Side-chain edits in a minibinder against a putative pyridoxamine 5'-phosphate oxidase domain

The target was the pyridoxamine 5'-phosphate oxidase putative domain-containing protein from a marine sediment metagenome.

Target sequence: MSFEAFMKRACIQTAVYWNAPVAAEDGSNTFATPTEISCLWKDKITMMRDNDGKDIISKASVHVLEDIDEMGMLFLGTLADLSTAQKADPRKVSNAYEIKVFVKTPGRHLNGEFARRAML

Starting binder sequence: MKLTKEEIIRYLKEKGQTIKLADGIYITAAAEDEDGNPLVLVEDENLNVDVLTYKEMPDEYDVEEILN

Here is the predicted structure of the unmutated complex.
């Protein structure tokens, strides 16, 4: 079984994902409509370095099946768990977390497969 | 403590837990192939990953901690 086929079978949880916010004309940051994605969410504290070389503490490691934006946000749950206002602004969701680092590592076999993780 | 590979898979599948081994090695997920054979995801602290088949797993593991 391929690594990606394994990850599809392992990612049985659902998260709500927001892309990175964009600046509005008034200088505020706004989020686009979020989507549901499959994930494997582990509440594992990891000490690591970000892309700028800064030491960070990640509260959770979230495996995903697709590339997602560093600076986006994740909430473990479904769109139905959120109000319209929460969908429009994940900063109103107490357990939505900003993605600190998105890590993409090659699989163990030379076939172009990747492990994809959002470190929160 | 010592856990069998069957117990490891049960913790991963039924309780959604992570198994910490010595030296920063973790077993973090289990799934099944098309024939129902178990496989597990193994990670280190440098975020390297590997998938082990049931046959490739040792019969017993020296488990340091079970994480939620």
């Amino acid at each position: 079984m391929s690594f990606e086929a394994f990850m599809k079978r392992a990612c049985i949880q659902t998260a709500v994902y927001w892309n990175a916010p964009v600046a509005a004309e008034d200088g505020s940051n706004t989020f686009a409509t979020p989507t549901e994605i499959s994930c494997l969410w582990k509440d594992k504290i990891t000490m690591m370095r970000d892309n700028d070389g800064k030491d960070i503490i990640s509260k959770a490691s979230v495996h995903v099946l697709e590339d997602i934006d560093e600076m986006g946000m994740l909430f473990l749950g479904t769109l139905a768990d959120l109000s319209t206002a929460q969908k429009a602004d994940p900063r109103k969701v107490s357990n939505a977390y900003e993605i600190k680092v998105f890590v993409k590592t090659p699989g163990r076999h030379l076939n172009g497969e990747f492990a994809r993780r959002a470190m929160l | 403590m010592k856990l069998t590979k069957e117990e490891i898979i049960r913790y991963l599948k039924e309780k959604g837990q992570t198994i910490k081994l010595a030296d920063g090695i973790y077993i973090t997920a289990a799934a099944e192939d098309e024939d129902g054979n178990p496989l597990v995801l193994v990670e280190d602290e440098n975020l390297n990953v590997d998938v082990l088949t049931y046959k490739e797993m040792p019969d017993e593991y020296d488990v340091e901690e079970i994480l939620n």

All structures and binding effects described here were predicted by computation, and none was measured.

1. Changing binder Leu41 and Val49 both to Ala was predicted to diminish binding sharply relative to the starting design. From neighbouring strands, Leu41 had rested against target Phe6 and Met7, and Val49 against target Phe3 and Ala115. The mutant could not be placed reliably on the target, probably because too much hydrophobic surface had gone, although the two losses could not be weighed separately.

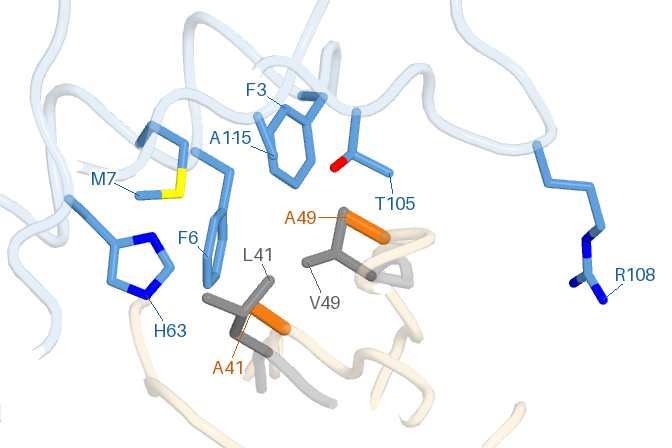
Binder Leu41 to Ala and Val49 to Ala, with old side chains gray, new ones orange, and target residues including Phe3, Phe6, Met7 and Ala115 blue. Each close-up shows one of several predicted models, with close polar atoms joined by dashes; the discussion ignores those that don't recur across predictions.

2. The binder edit Val49 to Ile left predicted binding essentially unchanged and was not kept. Isoleucine still met target Ala115 but no longer Phe3, suggesting that the site tolerated an extra methyl group without profiting from it.

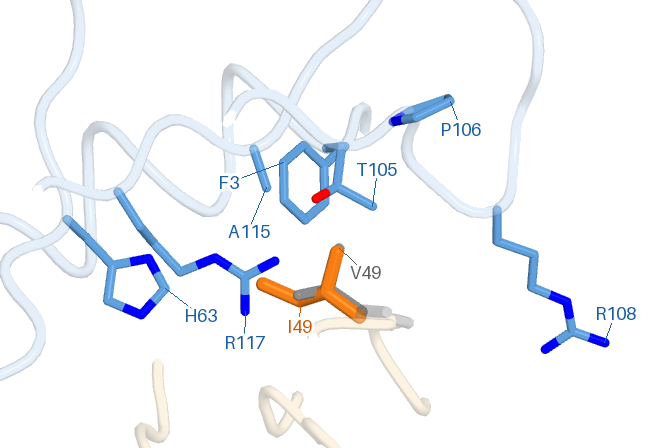
Binder Val49 to Ile, near target Phe3 and Ala115.

3. Binder Leu47 to Gly was predicted to diminish binding severely. This strand leucine had lain against target Val103 and Arg117, with a backbone hydrogen bond to the latter, and without it no dependable bound arrangement emerged. Glycine probably both removed the packing and loosened the strand.

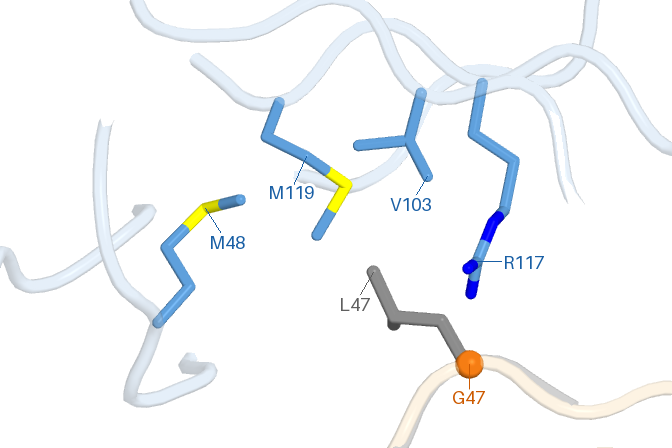
Binder Leu47 to Gly, with target Met48, Val103, Arg117 and Met119.

4. Binder Val51 to Leu was predicted to boost binding, and this mutant became the current lead. Both side chains reached from their strand to Phe3 and Phe6 on a target helix, but new contacts appeared nearby: binder Ala29, Leu41 and Val49 met target Phe6, Phe3 and Leu110, respectively. The longer leucine may have seated the whole sheet better against the aromatic rings.

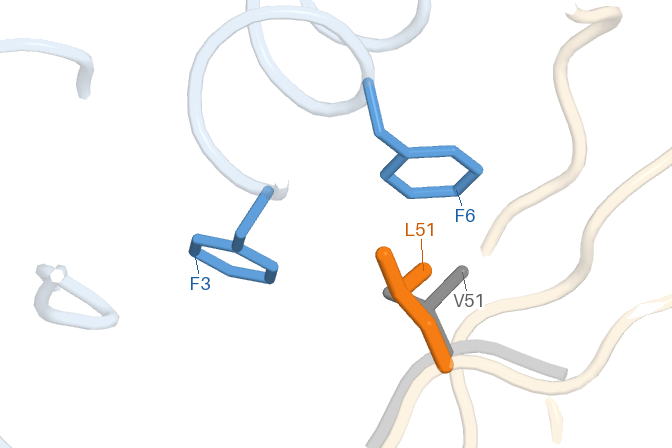
Binder Val51 to Leu, beside target Phe3 and Phe6.

5. Together, binder Thr28 to Asp and Leu47 to Trp greatly diminished predicted binding relative to the current lead. Asp28 added a salt bridge to target Lys44 and a hydrogen bond to target His63, while Trp47 exchanged packing against target Val103 for Thr46 and Arg117. However, binder Glu43 lost its bond to His63, and binder Val49 left target Leu110. The new contacts may have displaced better ones, but neither edit could be blamed alone.

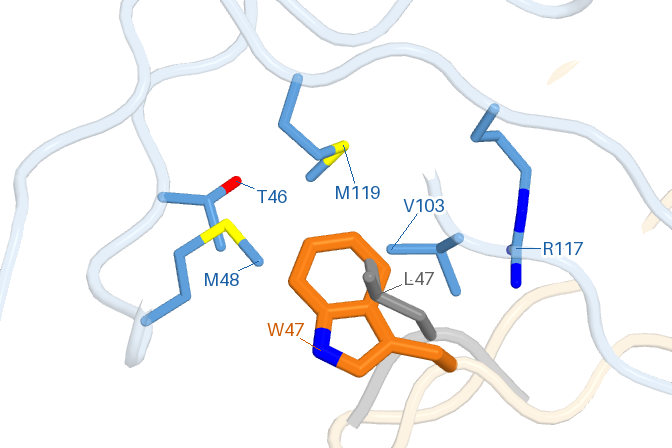
Binder Leu47 to Trp, among target Thr46, Val103, Arg117 and Met119.

6. Changing binder Leu47 to Tyr was predicted to diminish binding. Tyrosine preserved the contacts with target Val103 and Met119, and added packing against Arg117 and a backbone hydrogen bond to Thr105. These gains did not explain the decline, though a rigid ring may have fitted less comfortably than leucine.

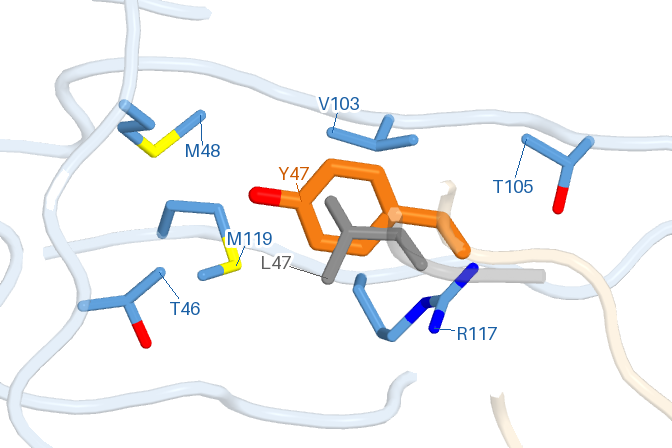
Binder Leu47 to Tyr, with target Val103, Thr105, Arg117 and Met119.

7. Binder Thr28 to Val boosted predicted binding and was carried forward. Replacing the hydroxyl with a methyl group preserved this strand residue's backbone hydrogen bond to target Lys42. Elsewhere, target Arg108 gained packing from binder Asp50 and a main-chain hydrogen bond with binder Leu51, while binder Glu43 lost its bond to target His63. Closer pairing with the Arg108 loop plausibly outweighed that loss.

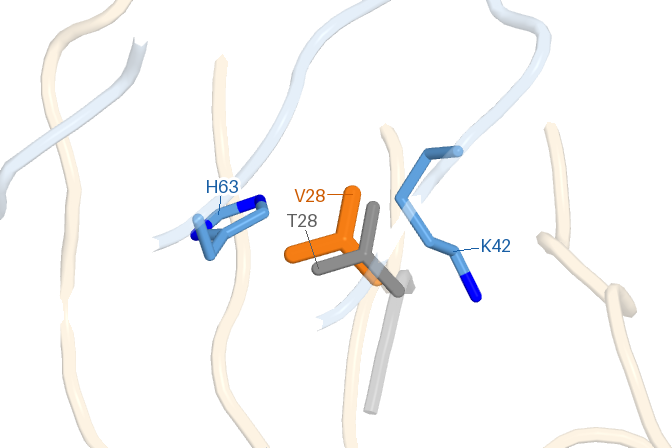
Binder Thr28 to Val, near target Lys42 and His63.

8. With binder Leu41 changed to Ile, predicted binding diminished steeply. The isomer still touched target Phe3 and Phe6, but binder Ala31 parted from target Arg9, and binder Val49 gained Phe3 while losing target Leu110 and its main-chain bond to Arg108. Branching nearer the backbone may have shifted the sheet away from the target loop.

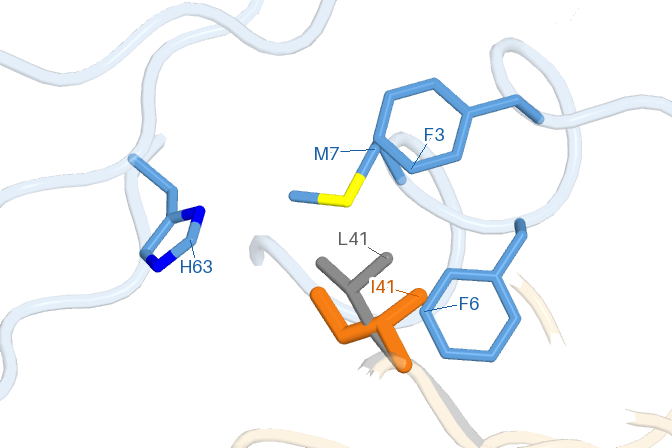
Binder Leu41 to Ile, with target Phe3, Phe6, Met7 and His63.

9. The paired binder edits Gln17 to Asn and Glu32 to Met were predicted to boost binding, and both entered the current lead. Loop position 17 kept its backbone hydrogen bond to target Lys42, as did strand position 32 to target Arg9. The unchanged contacts revealed neither the cause of the gain nor which edit supplied it.

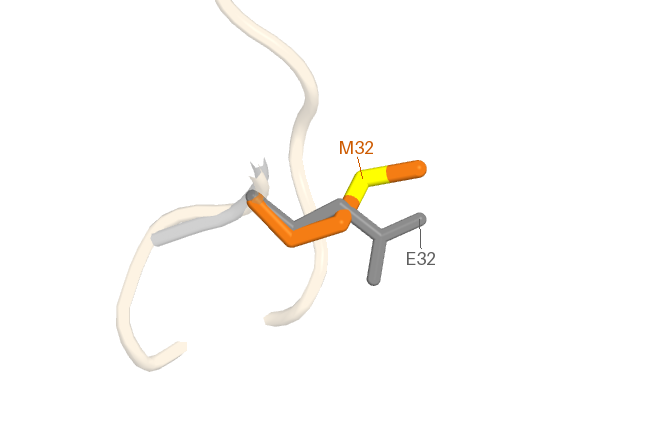
Binder Glu32 to Met, with no target residue near enough to show.

10. Combining binder Leu39 to Met with Glu43 to Leu, both on one strand, was predicted to diminish binding greatly. Met39 retained target Met1 and Phe6, whereas Leu43 traded salt bridges with target Lys44 and Arg117 for packing against Met48 and Arg117. Despite new contacts with target Ile45, binder Gly16 and Asn17 lost their backbone bonds to target Lys42. Removing an acid from between two basic residues was a likely cost, but it was not tested alone.

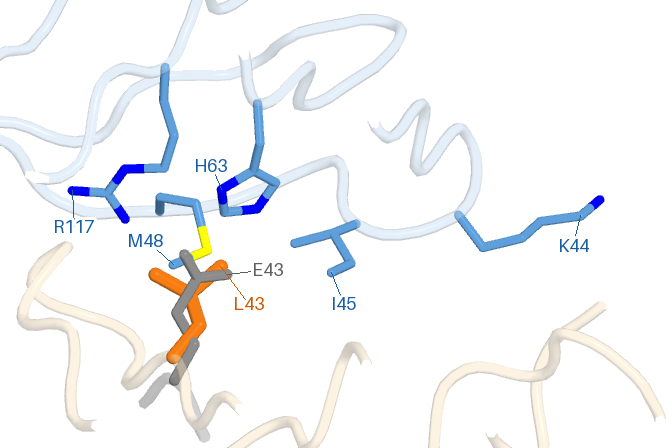
Binder Glu43 to Leu, among target Lys44, Met48 and Arg117.

11. Binder Lys13 to Gln made no appreciable difference to predicted binding and was not adopted. Neither residue at this helix position engaged the target consistently, which fitted the neutral result.

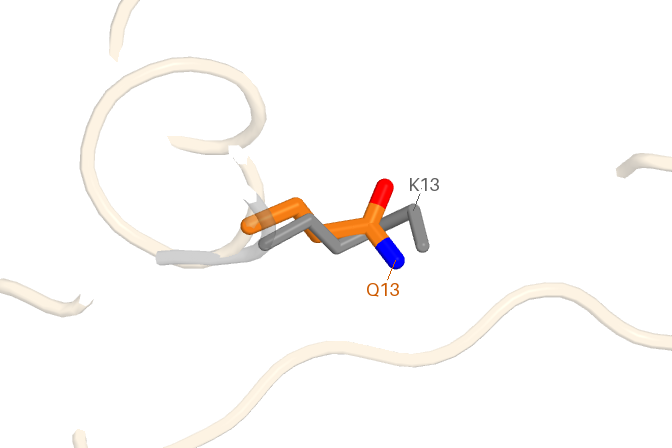
Binder Lys13 to Gln, with no target residue within drawing distance.

12. Binder Leu39 to Ser diminished predicted binding by a wide margin. Leucine had covered target Met1 and Phe6, but serine reached only Phe6. Binder Val49 also lost target Leu110, and binder Leu51 its main-chain bond to target Arg108. A small polar residue apparently gave this hydrophobic patch too little support.

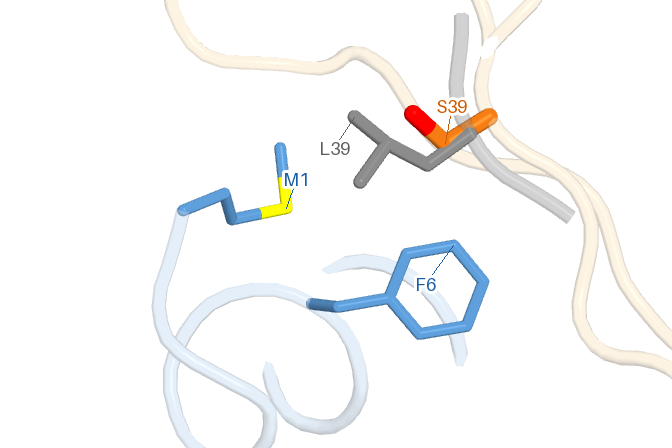
Binder Leu39 to Ser, beside target Met1 and Phe6.

13. Shortening binder Leu12 to Val was predicted to boost binding, and the mutant became the current lead. Neither side chain at this helix position made lasting contact with the target. Any explanation was therefore indirect, perhaps a change in the binder's internal packing.

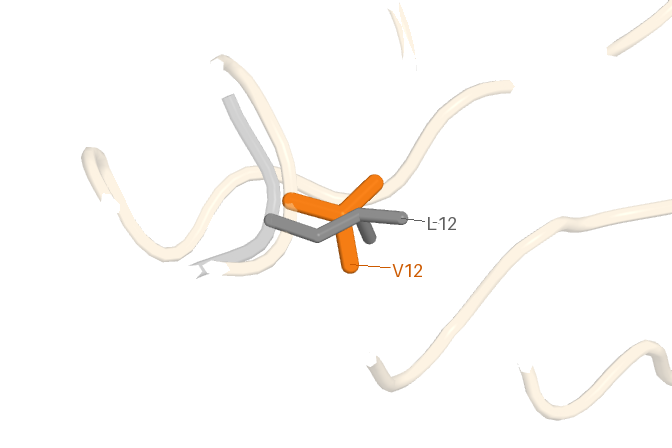
Binder Leu12 to Val, with no target residue close enough to appear.

14. A mutant carrying binder Val28 to Lys and Leu39 to Ile showed sharply diminished predicted binding. Lys28 leaned on target Lys42 and hydrogen-bonded to His63, but brought its positive charge close to target Arg117. Ile39 touched target Met1 as well as Phe6, while binder Ala31 and Asp33 lost their contacts with target Arg9. Charge repulsion, altered branching or both could have been responsible.

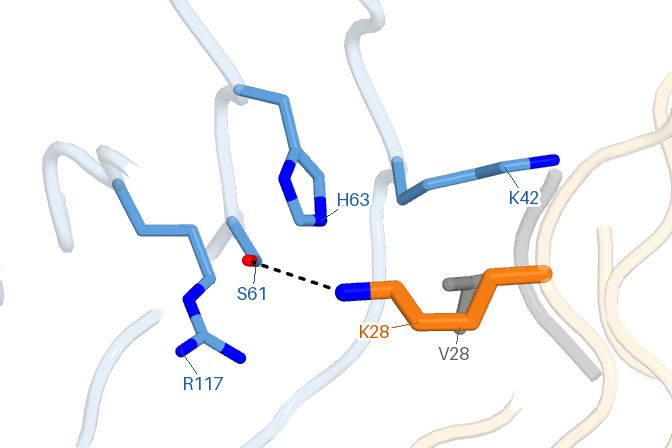
Binder Val28 to Lys, with target Lys42, His63 and Arg117.

15. Binder Leu51 to Ile was predicted to diminish binding strongly. Isoleucine maintained contact with target Phe3 and Phe6 but lacked leucine's backbone hydrogen bonds to target Arg108 and His109. Binder Leu47 and Val49 also lost target Met48 and Leu110, respectively. As at position 41, a β-branched side chain seemed to disturb the fit beyond its immediate neighbours.

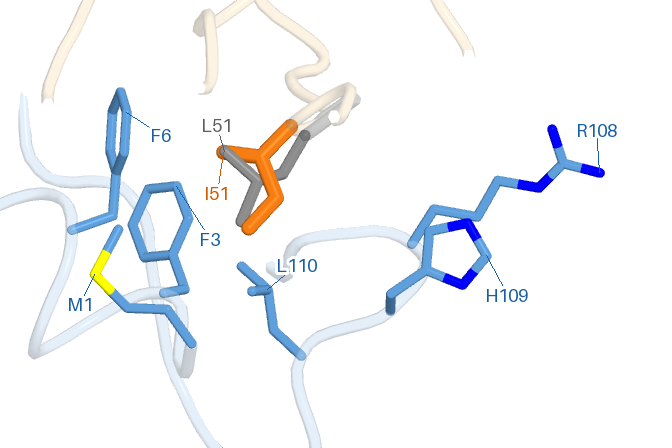
Binder Leu51 to Ile, near target Phe3, Phe6, Arg108 and His109.

16. Enlarging binder Tyr26 to Trp left predicted binding about level, so tyrosine stayed. Either ring at this strand position lay against target Lys44, suggesting that tyrosine already supplied enough aromatic surface.

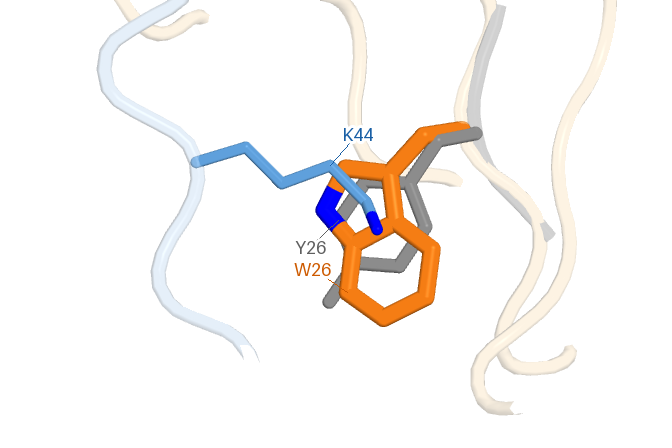
Binder Tyr26 to Trp, beside target Lys44.

17. The binder edit Val49 to Gln greatly diminished predicted binding. Valine had nestled against target Leu110 and Ala115 and shared a main-chain bond with Arg108. Glutamine instead hydrogen-bonded to target His63 and touched Arg117, while binder Leu47 lost target Val103 and Met119. The amide apparently found a polar partner at the expense of hydrophobic packing along the strand.

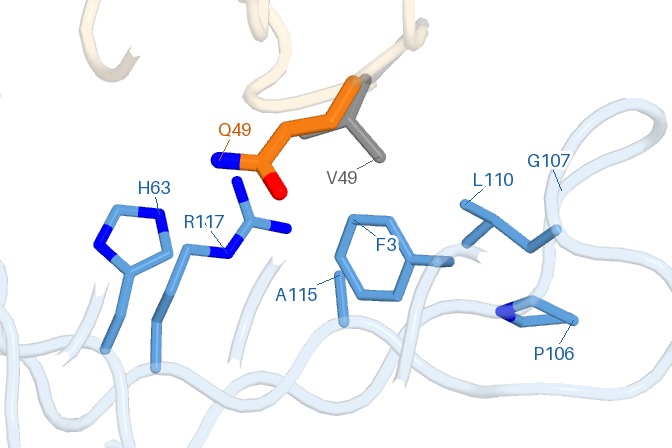
Binder Val49 to Gln, among target His63, Leu110, Ala115 and Arg117.

18. Binder Glu56 to Ser was predicted to diminish binding. The loop glutamate had only grazed target His109, and serine made no persistent contact. Binder Leu51 also lost its main-chain bond to target Arg108, so the glutamate may have helped to position that target loop.

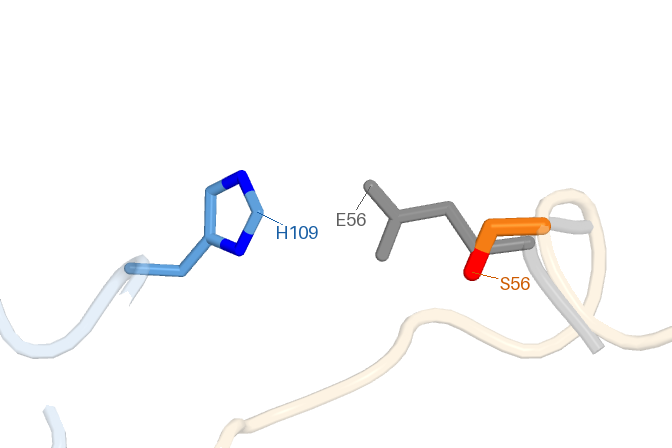
Binder Glu56 to Ser, near target His109.

19. Returning binder Leu51 to Val was predicted to diminish binding severely, and leucine was retained. Valine still met target Phe3 and Phe6, but the backbone bonds to target Arg108 and His109 disappeared, as did the contacts of binder Leu47 with target Met48 and binder Val49 with target Leu110. These losses matched those with isoleucine, strengthening the inference that β-branching suited this position poorly.

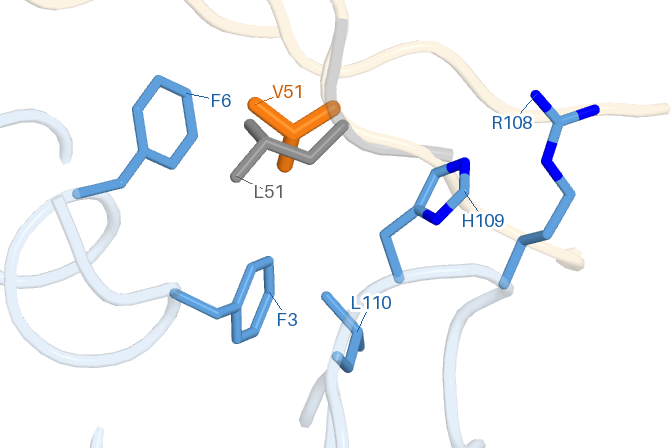
Binder Leu51 to Val, with target Phe3, Phe6, Arg108, His109 and Leu110.

The best design overall was mutant 13, which carried Leu12 to Val, Gln17 to Asn, Thr28 to Val, Glu32 to Met and Val51 to Leu. It was predicted to bind far better than the starting design, and its interface was modelled with confidence.

Final binder sequence: MKLTKEEIIRYVKEKGNTIKLADGIYIVAAAMDEDGNPLVLVEDENLNVDLLTYKEMPDEYDVEEILN

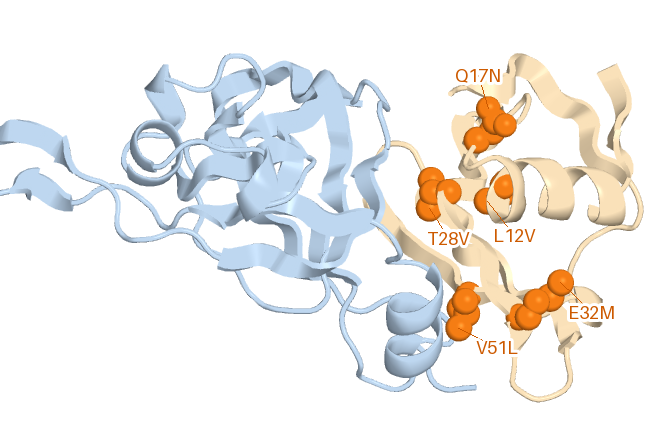
The whole final complex, with the target pale blue, the binder pale orange and side chains that differ from the start as orange spheres.

The predictions favored a binder sheet presenting closely fitted aliphatic side chains. Leucines at binder positions 39, 41 and 51 covered the target's Phe3 and Phe6 patch, and another at 47 met target Met48, Val103 and Met119. Position 49 accepted valine or isoleucine beside target Ala115. Backbone hydrogen bonds from binder Val49 and Leu51 to the target loop around Arg108 were often lost in poorer mutants. At the basic patch, the preferred binder had valine at 28, tyrosine or tryptophan at 26, and Glu43 bridging target Lys44 and Arg117. Glu56, Val12 and the pair Asn17 and Met32 were also favored in the binder, for less evident reasons.

The predictions argued against β-branching at binder positions 41 and 51, serine at 39, glutamine at 49, and glycine or an aromatic ring at 47. Adding a charge at 28 or removing the one at 43 also looked unfavorable, though only in paired edits. Across the series, additional contacts at one position were no assurance of better predicted binding, especially when the existing fit loosened elsewhere.